The target is an acylphosphatase-1-like protein from the beetle Diorhabda, and the sequence used may be a single domain of it. Its site combines a helical face, rich in tyrosine and tryptophan, with an adjoining loop that presents proline, phenylalanine and exposed backbone.

Target sequence: MAEKLISVEFEVFGRVQGVLFGRYMMKAAKYLQVRGLITNTHRHSVKGVIEGRSSSIESMKWWLRKQGSPFSYIALTIFTDEKEIDQYTYKSFKVRA

Starting binder sequence: MKKKKKKKKKKLKRDLNFPLFMAKLYEEEYEYILKKYGKSELAKQLEEELKENKEKIKEFYKAIAKQ

Predicted complex (target, then binder):
């Protein structure tokens, strides 16, 4: 039986482009069974969406706020549009150019 | 066949293992950097980040313990 699924949008500002942020996020997402996407922006940030069980989303939020990838620096992380969803809308977690 | 008290917060167990999983990946990156570049400035920077990461992980576990 399904447990609560959460969808949330994020943007992470700082030295987060060119530091394999997406690759490490993909590794985290695979471990946590989180789906969604991440992409670079035209500013000093990355943005995207994550979907998953509430406990996995909380762990991913911690990573996005506190840890990041090796050599990254997180200045600010913003979460928006957090909501409960009935089913996944992404089939996996993807890194987009 | 009794599976008792294993039900205590799968969320807590998963959260407990996640920081350790990520820390392992960081250690593998450090080993790769050492192998490729030796004891370079890049390797020294990552070594310092690994030390800081240990403190972040301690804070993560402290937050869970307060729940």
């Amino acid at each position: 039986m399904a447990e609560k699924l959460i969808s949330v949008e994020f943007e992470v500002f700082g030295r987060v482009q060119g530091v394999l942020f997406g690759r490490y996020m993909m590794k985290a997402a695979k471990y946590l069974q989180v789906r969604g996407l991440i992409t670079n922006t035209h500013r000093h940030s990355v943005k995207g969406v994550i979907e998953g069980r509430s406990s996995s989303i909380e762990s991913m939020k911690w990573w996005l706020r506190k840890q990041g990838s090796p050599f990254s620096y997180i200045a600010l992380t913003i979460f928006t549009d957090e909501k409960e969803i009935d089913q996944y809308t992404y089939k996996s977690f993807k890194v987009r150019a | 066949m009794k599976k008792k008290k294993k039900k205590k917060k799968k969320k807590l167990k998963r959260d407990l293992n996640f920081p350790l999983f990520m820390a392992k990946l960081y250690e593998e990156e450090y080993e790769y950097i050492l192998k490729k570049y030796g004891k370079s400035e890049l390797a020294k920077q990552l070594e310092e980040e690994l030390k800081e990461n240990k403190e972040k992980i301690k804070e993560f576990y402290k937050a869970i313990a307060k729940q």

The binder is a 67-residue minibinder that meets the site with two helices. Its first helix lies across target Tyr24, Tyr31, Trp62 and Trp63, while its second runs beside the Gly68 to Phe71 loop. All structures and changes in binding here are computed, with no measurement to confirm them. Each mutant carries swaps in the binder and is compared with the current lead, initially the starting design.

The first mutant, Phe18→Ser, is far inferior by the score. Phe18, on the first helix, nestles among target Ala28, Tyr31, Leu32, Ser59, Trp62 and Trp63. With serine there, no reliable binding pose emerges, probably because a small polar side chain leaves this largely hydrophobic pocket empty.

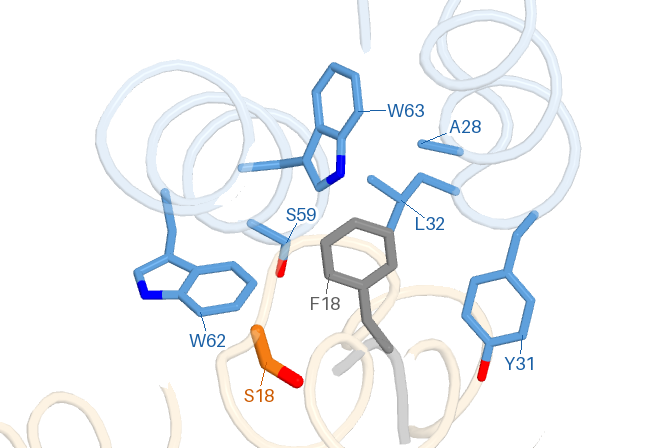
Phe18→Ser laid onto the earlier pose near target Tyr31, Trp62 and Trp63, with the old side chain gray, the new one orange and target residues blue. The close-ups each come from a single predicted structure, whose polar contacts are dashed; a bond that most other predictions lack is treated as absent in the text.

With Glu29→Asp and Phe60→Tyr, predicted affinity decreases sharply. Glu29, on the first helix, hydrogen-bonds to target Tyr24 and touches Pro70, while Phe60, on the second, rests on target Trp62. The mutant's placement is uncertain. Aspartate may be too short to reach the tyrosine, though either swap could be responsible.

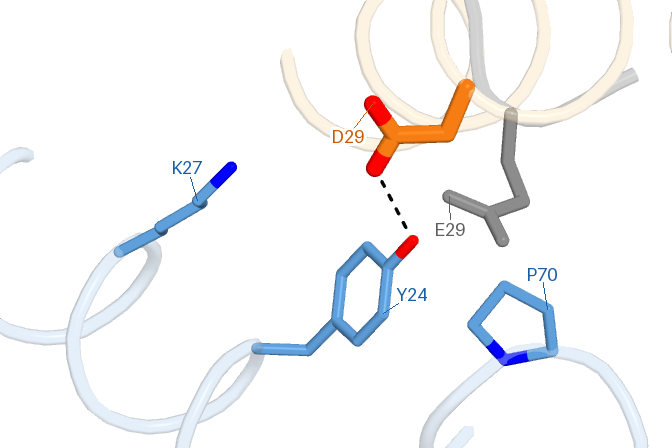
Glu29→Asp with target Tyr24, Lys27 and Pro70.

Asp15→Asn with Leu25→His makes the modelled interface deteriorate severely. On the first helix, Asp15 only grazes target Ser55 and Ser59, whereas Leu25 lies against target Lys27. No dependable pose remains. Histidine may suit the lysine's hydrocarbon stem less well than leucine, but the lost charge at 15 could also matter.

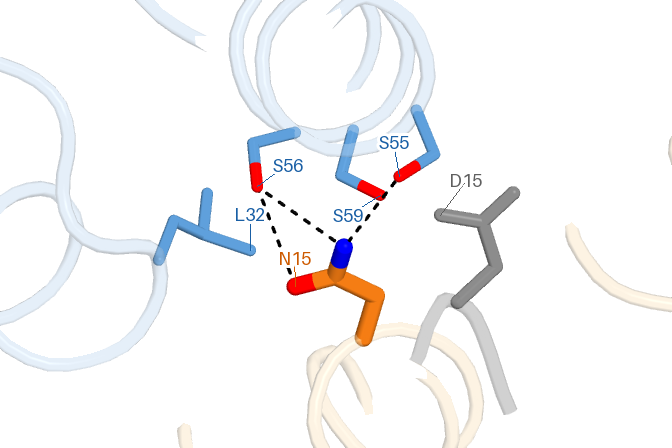
Asp15→Asn with target Leu32, Ser55, Ser56 and Ser59.

Lys56→Thr alone brings a large decrease in predicted affinity. From the second helix, Lys56 lies along target Lys66 and hydrogen-bonds to its backbone. Threonine probably cannot reach far enough to make that bond, and this mutant has no well-defined position on the target.

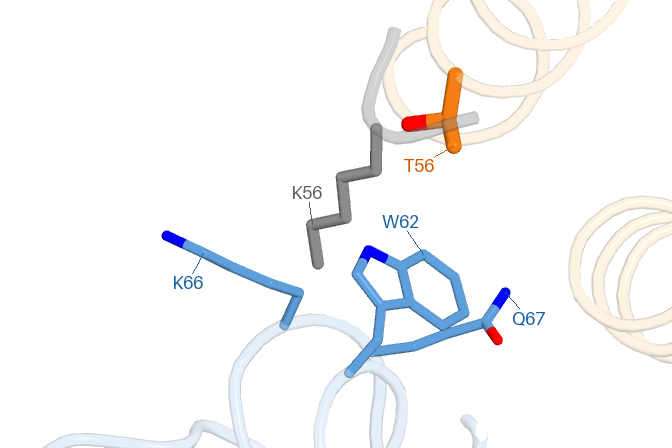
Lys56→Thr with target Trp62, Lys66 and Gln67.

The mutant carrying Tyr26→His and Glu29→Gln is much inferior by the score. Tyr26, on the first helix, contacts target Gln67, Ser69 and Pro70 and hydrogen-bonds to the Gly68 backbone. Changing it along with Glu29, the partner of target Tyr24, disturbs neighbouring polar links at once. The resulting pose is too uncertain to show which matters more.

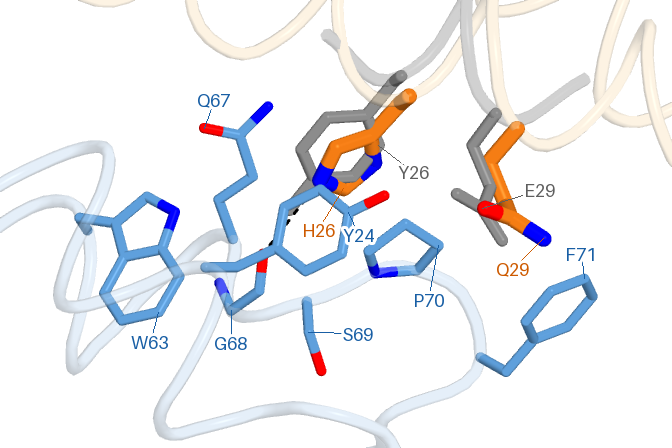
Tyr26→His and Glu29→Gln with target Tyr24 and the stretch from Gln67 to Phe71.

For Pro19→Asp with Glu29→Asp, the modelled interface deteriorates greatly, and no trustworthy pose is found. Pro19, on the first helix, sits against target Trp62, where a carboxylate is plausibly a poor substitute for a nonpolar ring. The shorter acid at 29 may also miss target Tyr24.

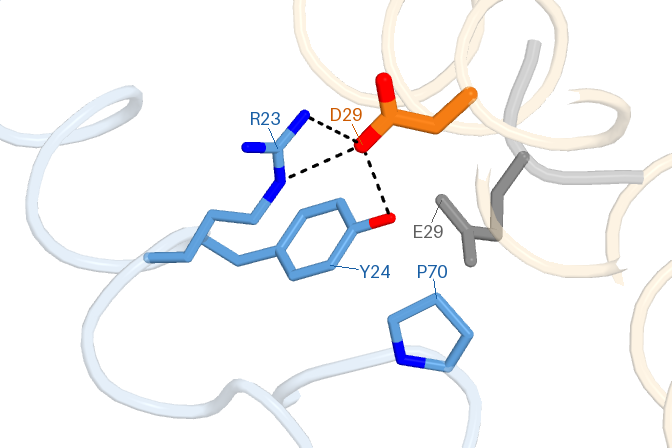
Glu29→Asp with target Arg23, Tyr24 and Pro70.

Predicted affinity decreases steeply with Glu29→Lys and Phe60→Leu. Lysine cannot accept a hydrogen bond from target Tyr24 as glutamate can, and leucine removes an aromatic partner of target Trp62. Either might explain why the binder no longer settles convincingly on the site.

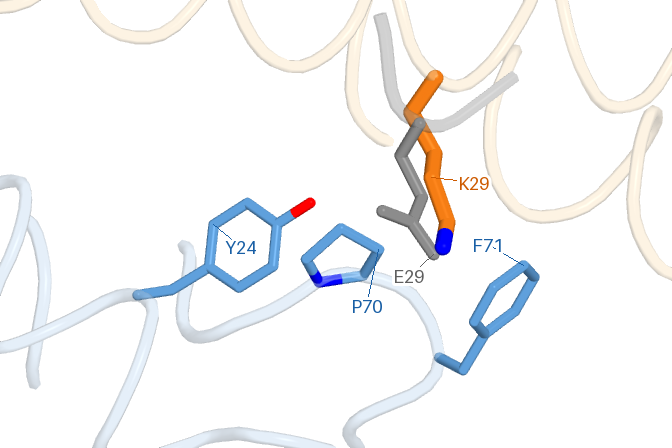
Glu29→Lys with target Tyr24, Pro70 and Phe71.

Tyr26→His with Leu46→Val is about level with the current lead by the score, and is not kept. His26 retains the bond to the target's Gly68 backbone and the contacts with Ser69 and Pro70, trading Gln67 for Tyr24. Val46, on the second helix, still touches target Phe71. Binder Leu42, Gln45 and Glu49 lose their links to that residue, but binder Tyr30 now meets it and Pro70. Histidine can thus be tolerated at 26, which casts suspicion on Glu29→Gln in the earlier pairing.

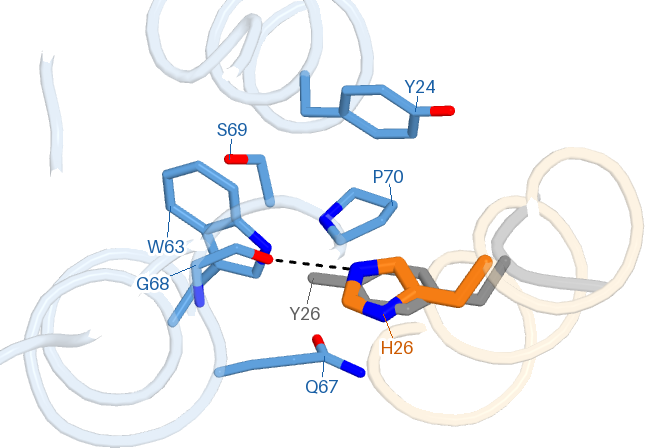
Tyr26→His with target Tyr24, Trp63, Gly68 and Pro70.

With Glu49→Phe, the modelled interface improves. Glu49, on the second helix, touches target Phe71 and hydrogen-bonds to its backbone. Phe49 instead lies on target Ser69 and Pro70, while binder Tyr26 loses contact with Ser69. Aromatic rings pack well against proline, and covering this loop seems worth more than the lost bond. This mutant becomes the current lead.

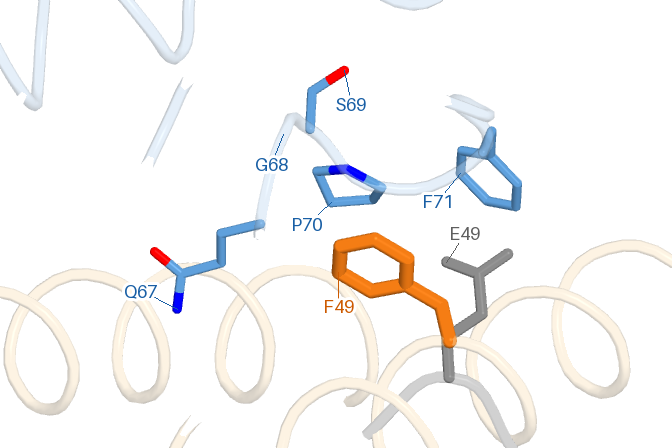
Glu49→Phe with target Ser69, Pro70 and Phe71.

Arg14→Lys plus Glu29→Asp is far inferior by the score, with no credible pose. In the current lead, Arg14 on the first helix hydrogen-bonds to target Gln33 and, through its own backbone, to Tyr31. Lysine keeps the charge but offers fewer bonding options. Since the acid facing target Tyr24 is shortened too, the blame cannot be divided.

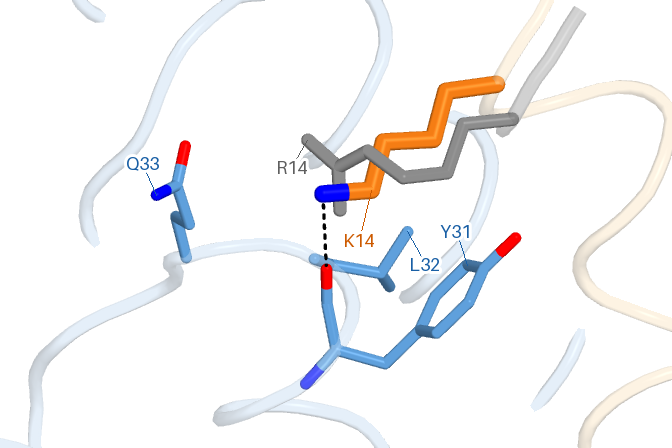
Arg14→Lys with target Tyr31, Leu32 and Gln33.

Tyr26→Phe causes predicted affinity to decrease drastically. Tyr26 at this stage packs against target Tyr24, Gln67 and Pro70 and hydrogen-bonds to Trp63 and the Gly68 backbone. Removing just its hydroxyl leaves the binder without a reliable placement. Together with the tolerated histidine, this suggests that the position needs a ring able to hydrogen-bond.

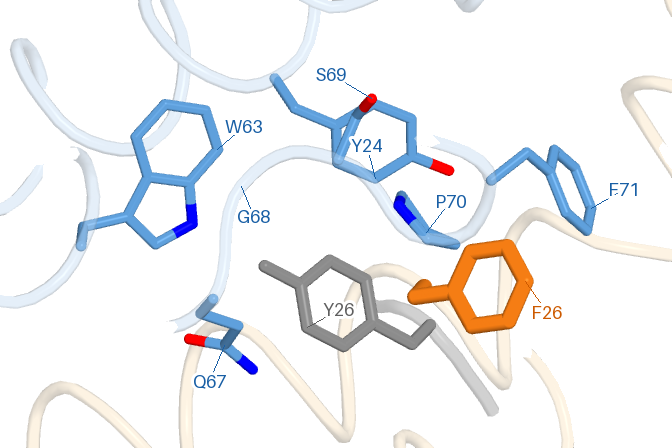
Tyr26→Phe with target Tyr24, Trp63, Gly68 and Pro70.

When Met22→Ile accompanies Gln45→Glu, the modelled interface deteriorates badly and the pose becomes doubtful. Met22, on the first helix, fits among target Tyr24, Ala28 and Trp63, and Gln45, on the second, touches target Phe71. Branched isoleucine may fit less well than flexible methionine, or the new charge may be unwelcome beside the phenyl ring.

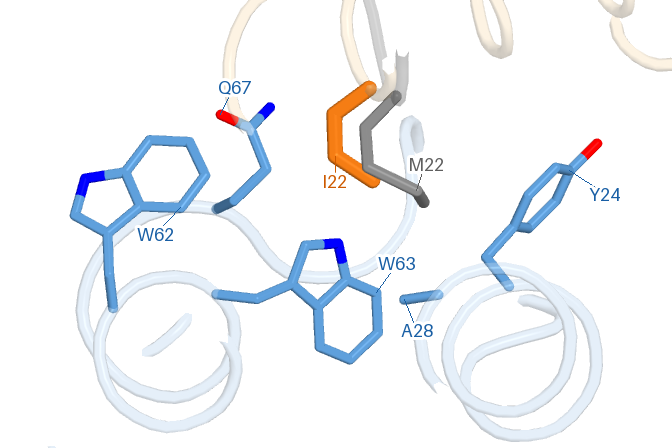
Met22→Ile with target Tyr24, Ala28 and Trp63.

The mutant with Phe18→Asn and Leu46→Phe is greatly inferior by the score and cannot be placed with confidence. Like serine, asparagine probably fails to fill the pocket between target Tyr31, Trp62 and Trp63. A larger ring at 46 might also crowd target Pro70 and Phe71, which the leucine contacts.

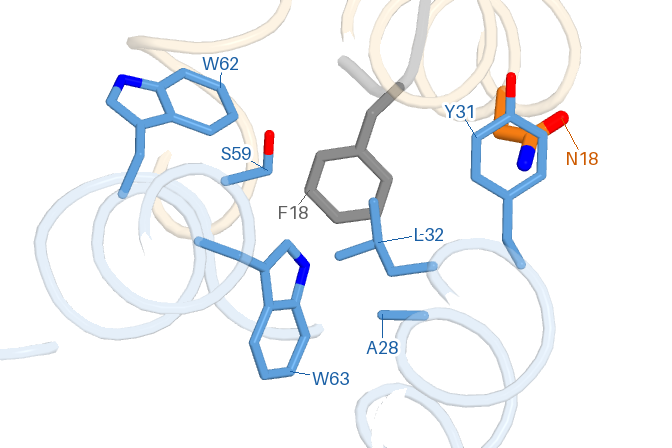
Phe18→Asn laid onto the earlier pose near target Tyr31, Leu32, Trp62 and Trp63.

Predicted affinity increases with Asn53→Gln and Lys56→Thr, both on the second helix. Gln53 preserves the hydrogen bond to target Gln67. Thr56 gives up the bond to the target's Lys66 backbone but nestles against Trp62, Lys66 and Gln67. On the first helix, binder Leu12 and Arg14 gain contact with target Glu58, and binder Lys13 with target Ser55. Threonine fared very poorly alone in the starting design, so its effect seems to depend on context, perhaps Gln53, Phe49 or both. Both swaps join the current lead.

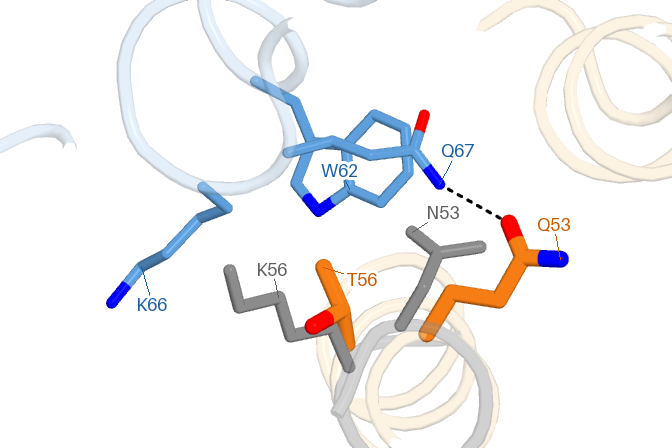
Asn53→Gln and Lys56→Thr with target Trp62, Lys66 and Gln67.

Under Asp15→Met and Gln45→Ile, the modelled interface deteriorates heavily. Asp15 now touches target Leu32 and bonds through its own backbone to Ser59, whereas Met15 merely brushes target Glu58. Ile45 keeps the contact with target Phe71. The recently gained links from binder residues 12 to 14 vanish, suggesting that this end of the first helix sits less snugly.

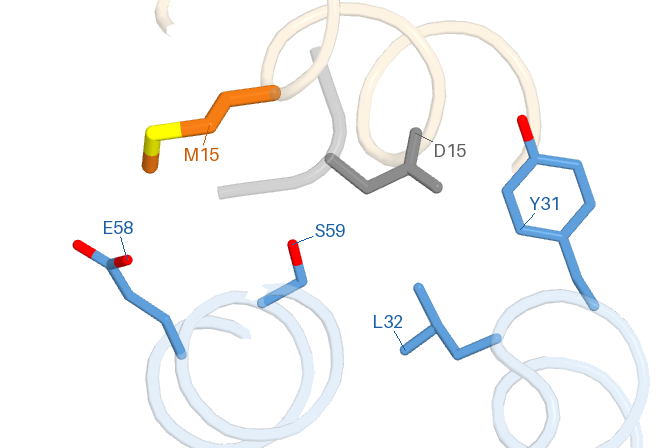
Asp15→Met with target Tyr31, Leu32, Glu58 and Ser59.

Asn17→Leu with Pro19→Glu is inferior by the score. Position 17, on the first helix, hardly reaches target Tyr31 with either side chain. Glu19 stays on target Trp62 and adds a hydrogen bond to Gln67. Binder Arg14 picks up target Ser55, but the previous contacts of binder residues 12 to 14 disappear. Those losses, or the cost of placing a charge against tryptophan, may outweigh the new bond.

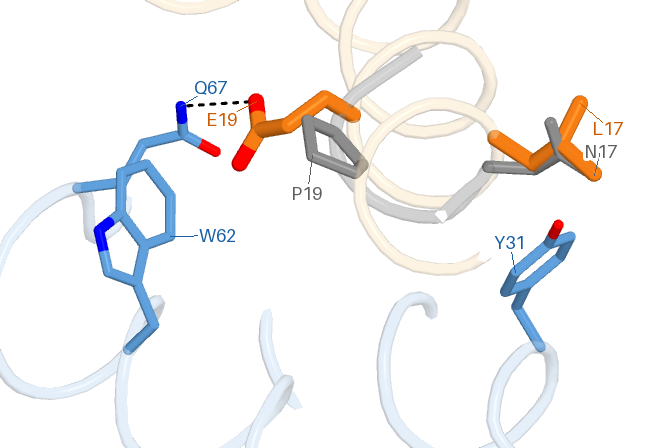
Pro19→Glu and Asn17→Leu with target Tyr31, Trp62 and Gln67.

Pairing Asp15→Met with Pro19→Met makes predicted affinity increase. Met15 trades the aspartate's contacts for packing on target Ser59 and Trp62, and Met19 also lies on Trp62. The earlier contacts of binder residues 12 to 14 give way to salt bridges from binder Lys11 to target Glu58 and from binder Arg14 to target Glu3, with Arg14 also touching Ser55. Flexible nonpolar chains should suit the tryptophan, and removing proline may relax the helix. Met15 did badly alongside Ile45, so the credit goes to this pair, which enters the current lead.

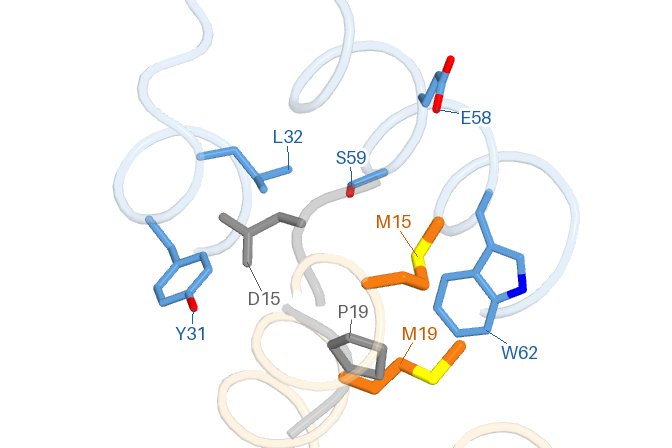
Asp15→Met and Pro19→Met with target Glu58, Ser59 and Trp62.

Asn17→Arg and Phe60→Tyr leave predicted affinity essentially unchanged, and the current lead stays. Residue 17 still only skims target Tyr31, and neither ring at 60 makes steady contact with the target. Both positions seem peripheral here. The salt bridge from binder Arg14 to target Glu3 is lost at no evident cost.

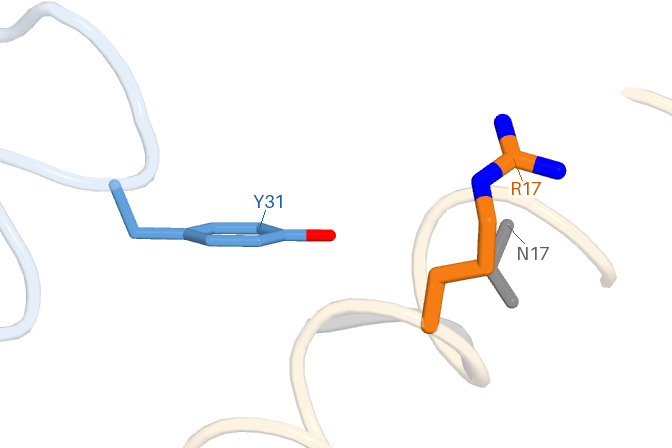
Asn17→Arg with target Tyr31.

With Asn17→Ala and Phe49→His, the modelled interface deteriorates. Ala17 remains at the fringe of target Tyr31. Phe49 covers target Gln67, Ser69 and Pro70, whereas His49 packs only on Pro70 and hydrogen-bonds to its backbone and to Gln67. Binder Tyr26 meanwhile loses its own bond to Gln67. As with glutamate at 49, polar bonds appear a poor exchange for nonpolar cover, although the alanine's share is not isolated.

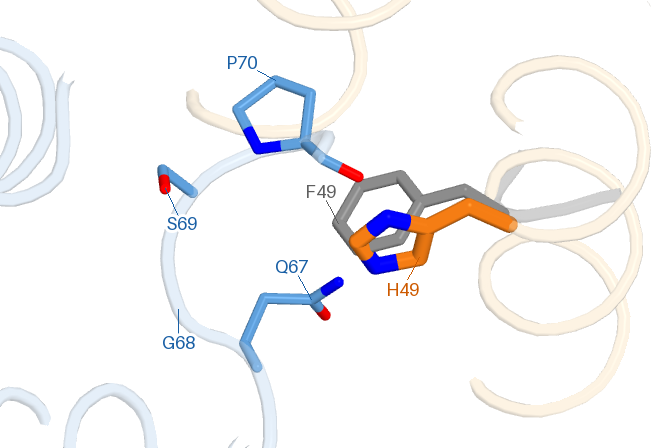
Phe49→His with target Gln67, Ser69 and Pro70.

The best design overall carries Asp15→Met, Pro19→Met, Glu49→Phe, Asn53→Gln and Lys56→Thr. It is far superior to the start by the score, and its interface is predicted with confidence.

Final binder sequence: MKKKKKKKKKKLKRMLNFMLFMAKLYEEEYEYILKKYGKSELAKQLEEFLKEQKETIKEFYKAIAKQ

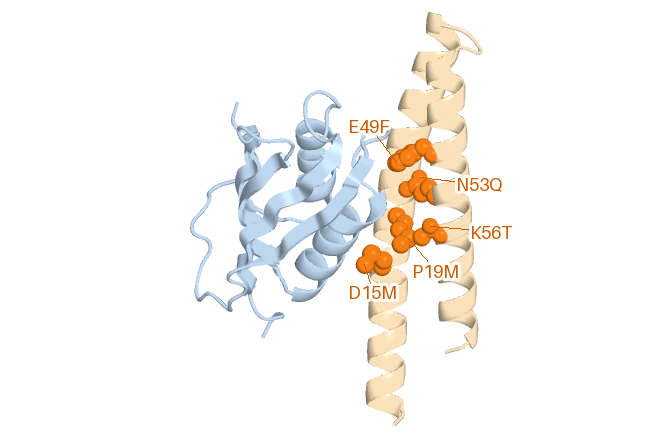
The final complex, with the target pale blue, the binder pale orange and the side chains that differ from the start as orange spheres.

Against this target, the predictions favor a nonpolar core on the binder's first helix. Position 18 wants a large hydrophobic ring in the pocket formed by target Tyr31, Trp62 and Trp63. Phe21, Met22 and Leu25 pack around it in the final model, and methionines at 15 and 19 together cover target Trp62. Position 26 wants a ring that can hydrogen-bond to the target's Gly68 backbone. Glu29, facing target Tyr24, is best kept: every mutant that changes it fares much worse, though always with a second swap. At the edge, binder Lys11 and Arg14 pair with target acids, but the Arg14 bridge appears dispensable.

On the second helix, the predictions favor phenylalanine at 49 over target Ser69 and Pro70, with Leu42, Gln45 and Leu46 against target Phe71. Gln53 and Thr56 help as a pair, although neither is among the final model's steady contacts, and positions 17 and 60 appear to matter little in the final design. The changes to avoid are small polar residues at 18, a ring with no polar group at 26, probably acids at 19, and giving up packing at 49 for extra hydrogen bonds.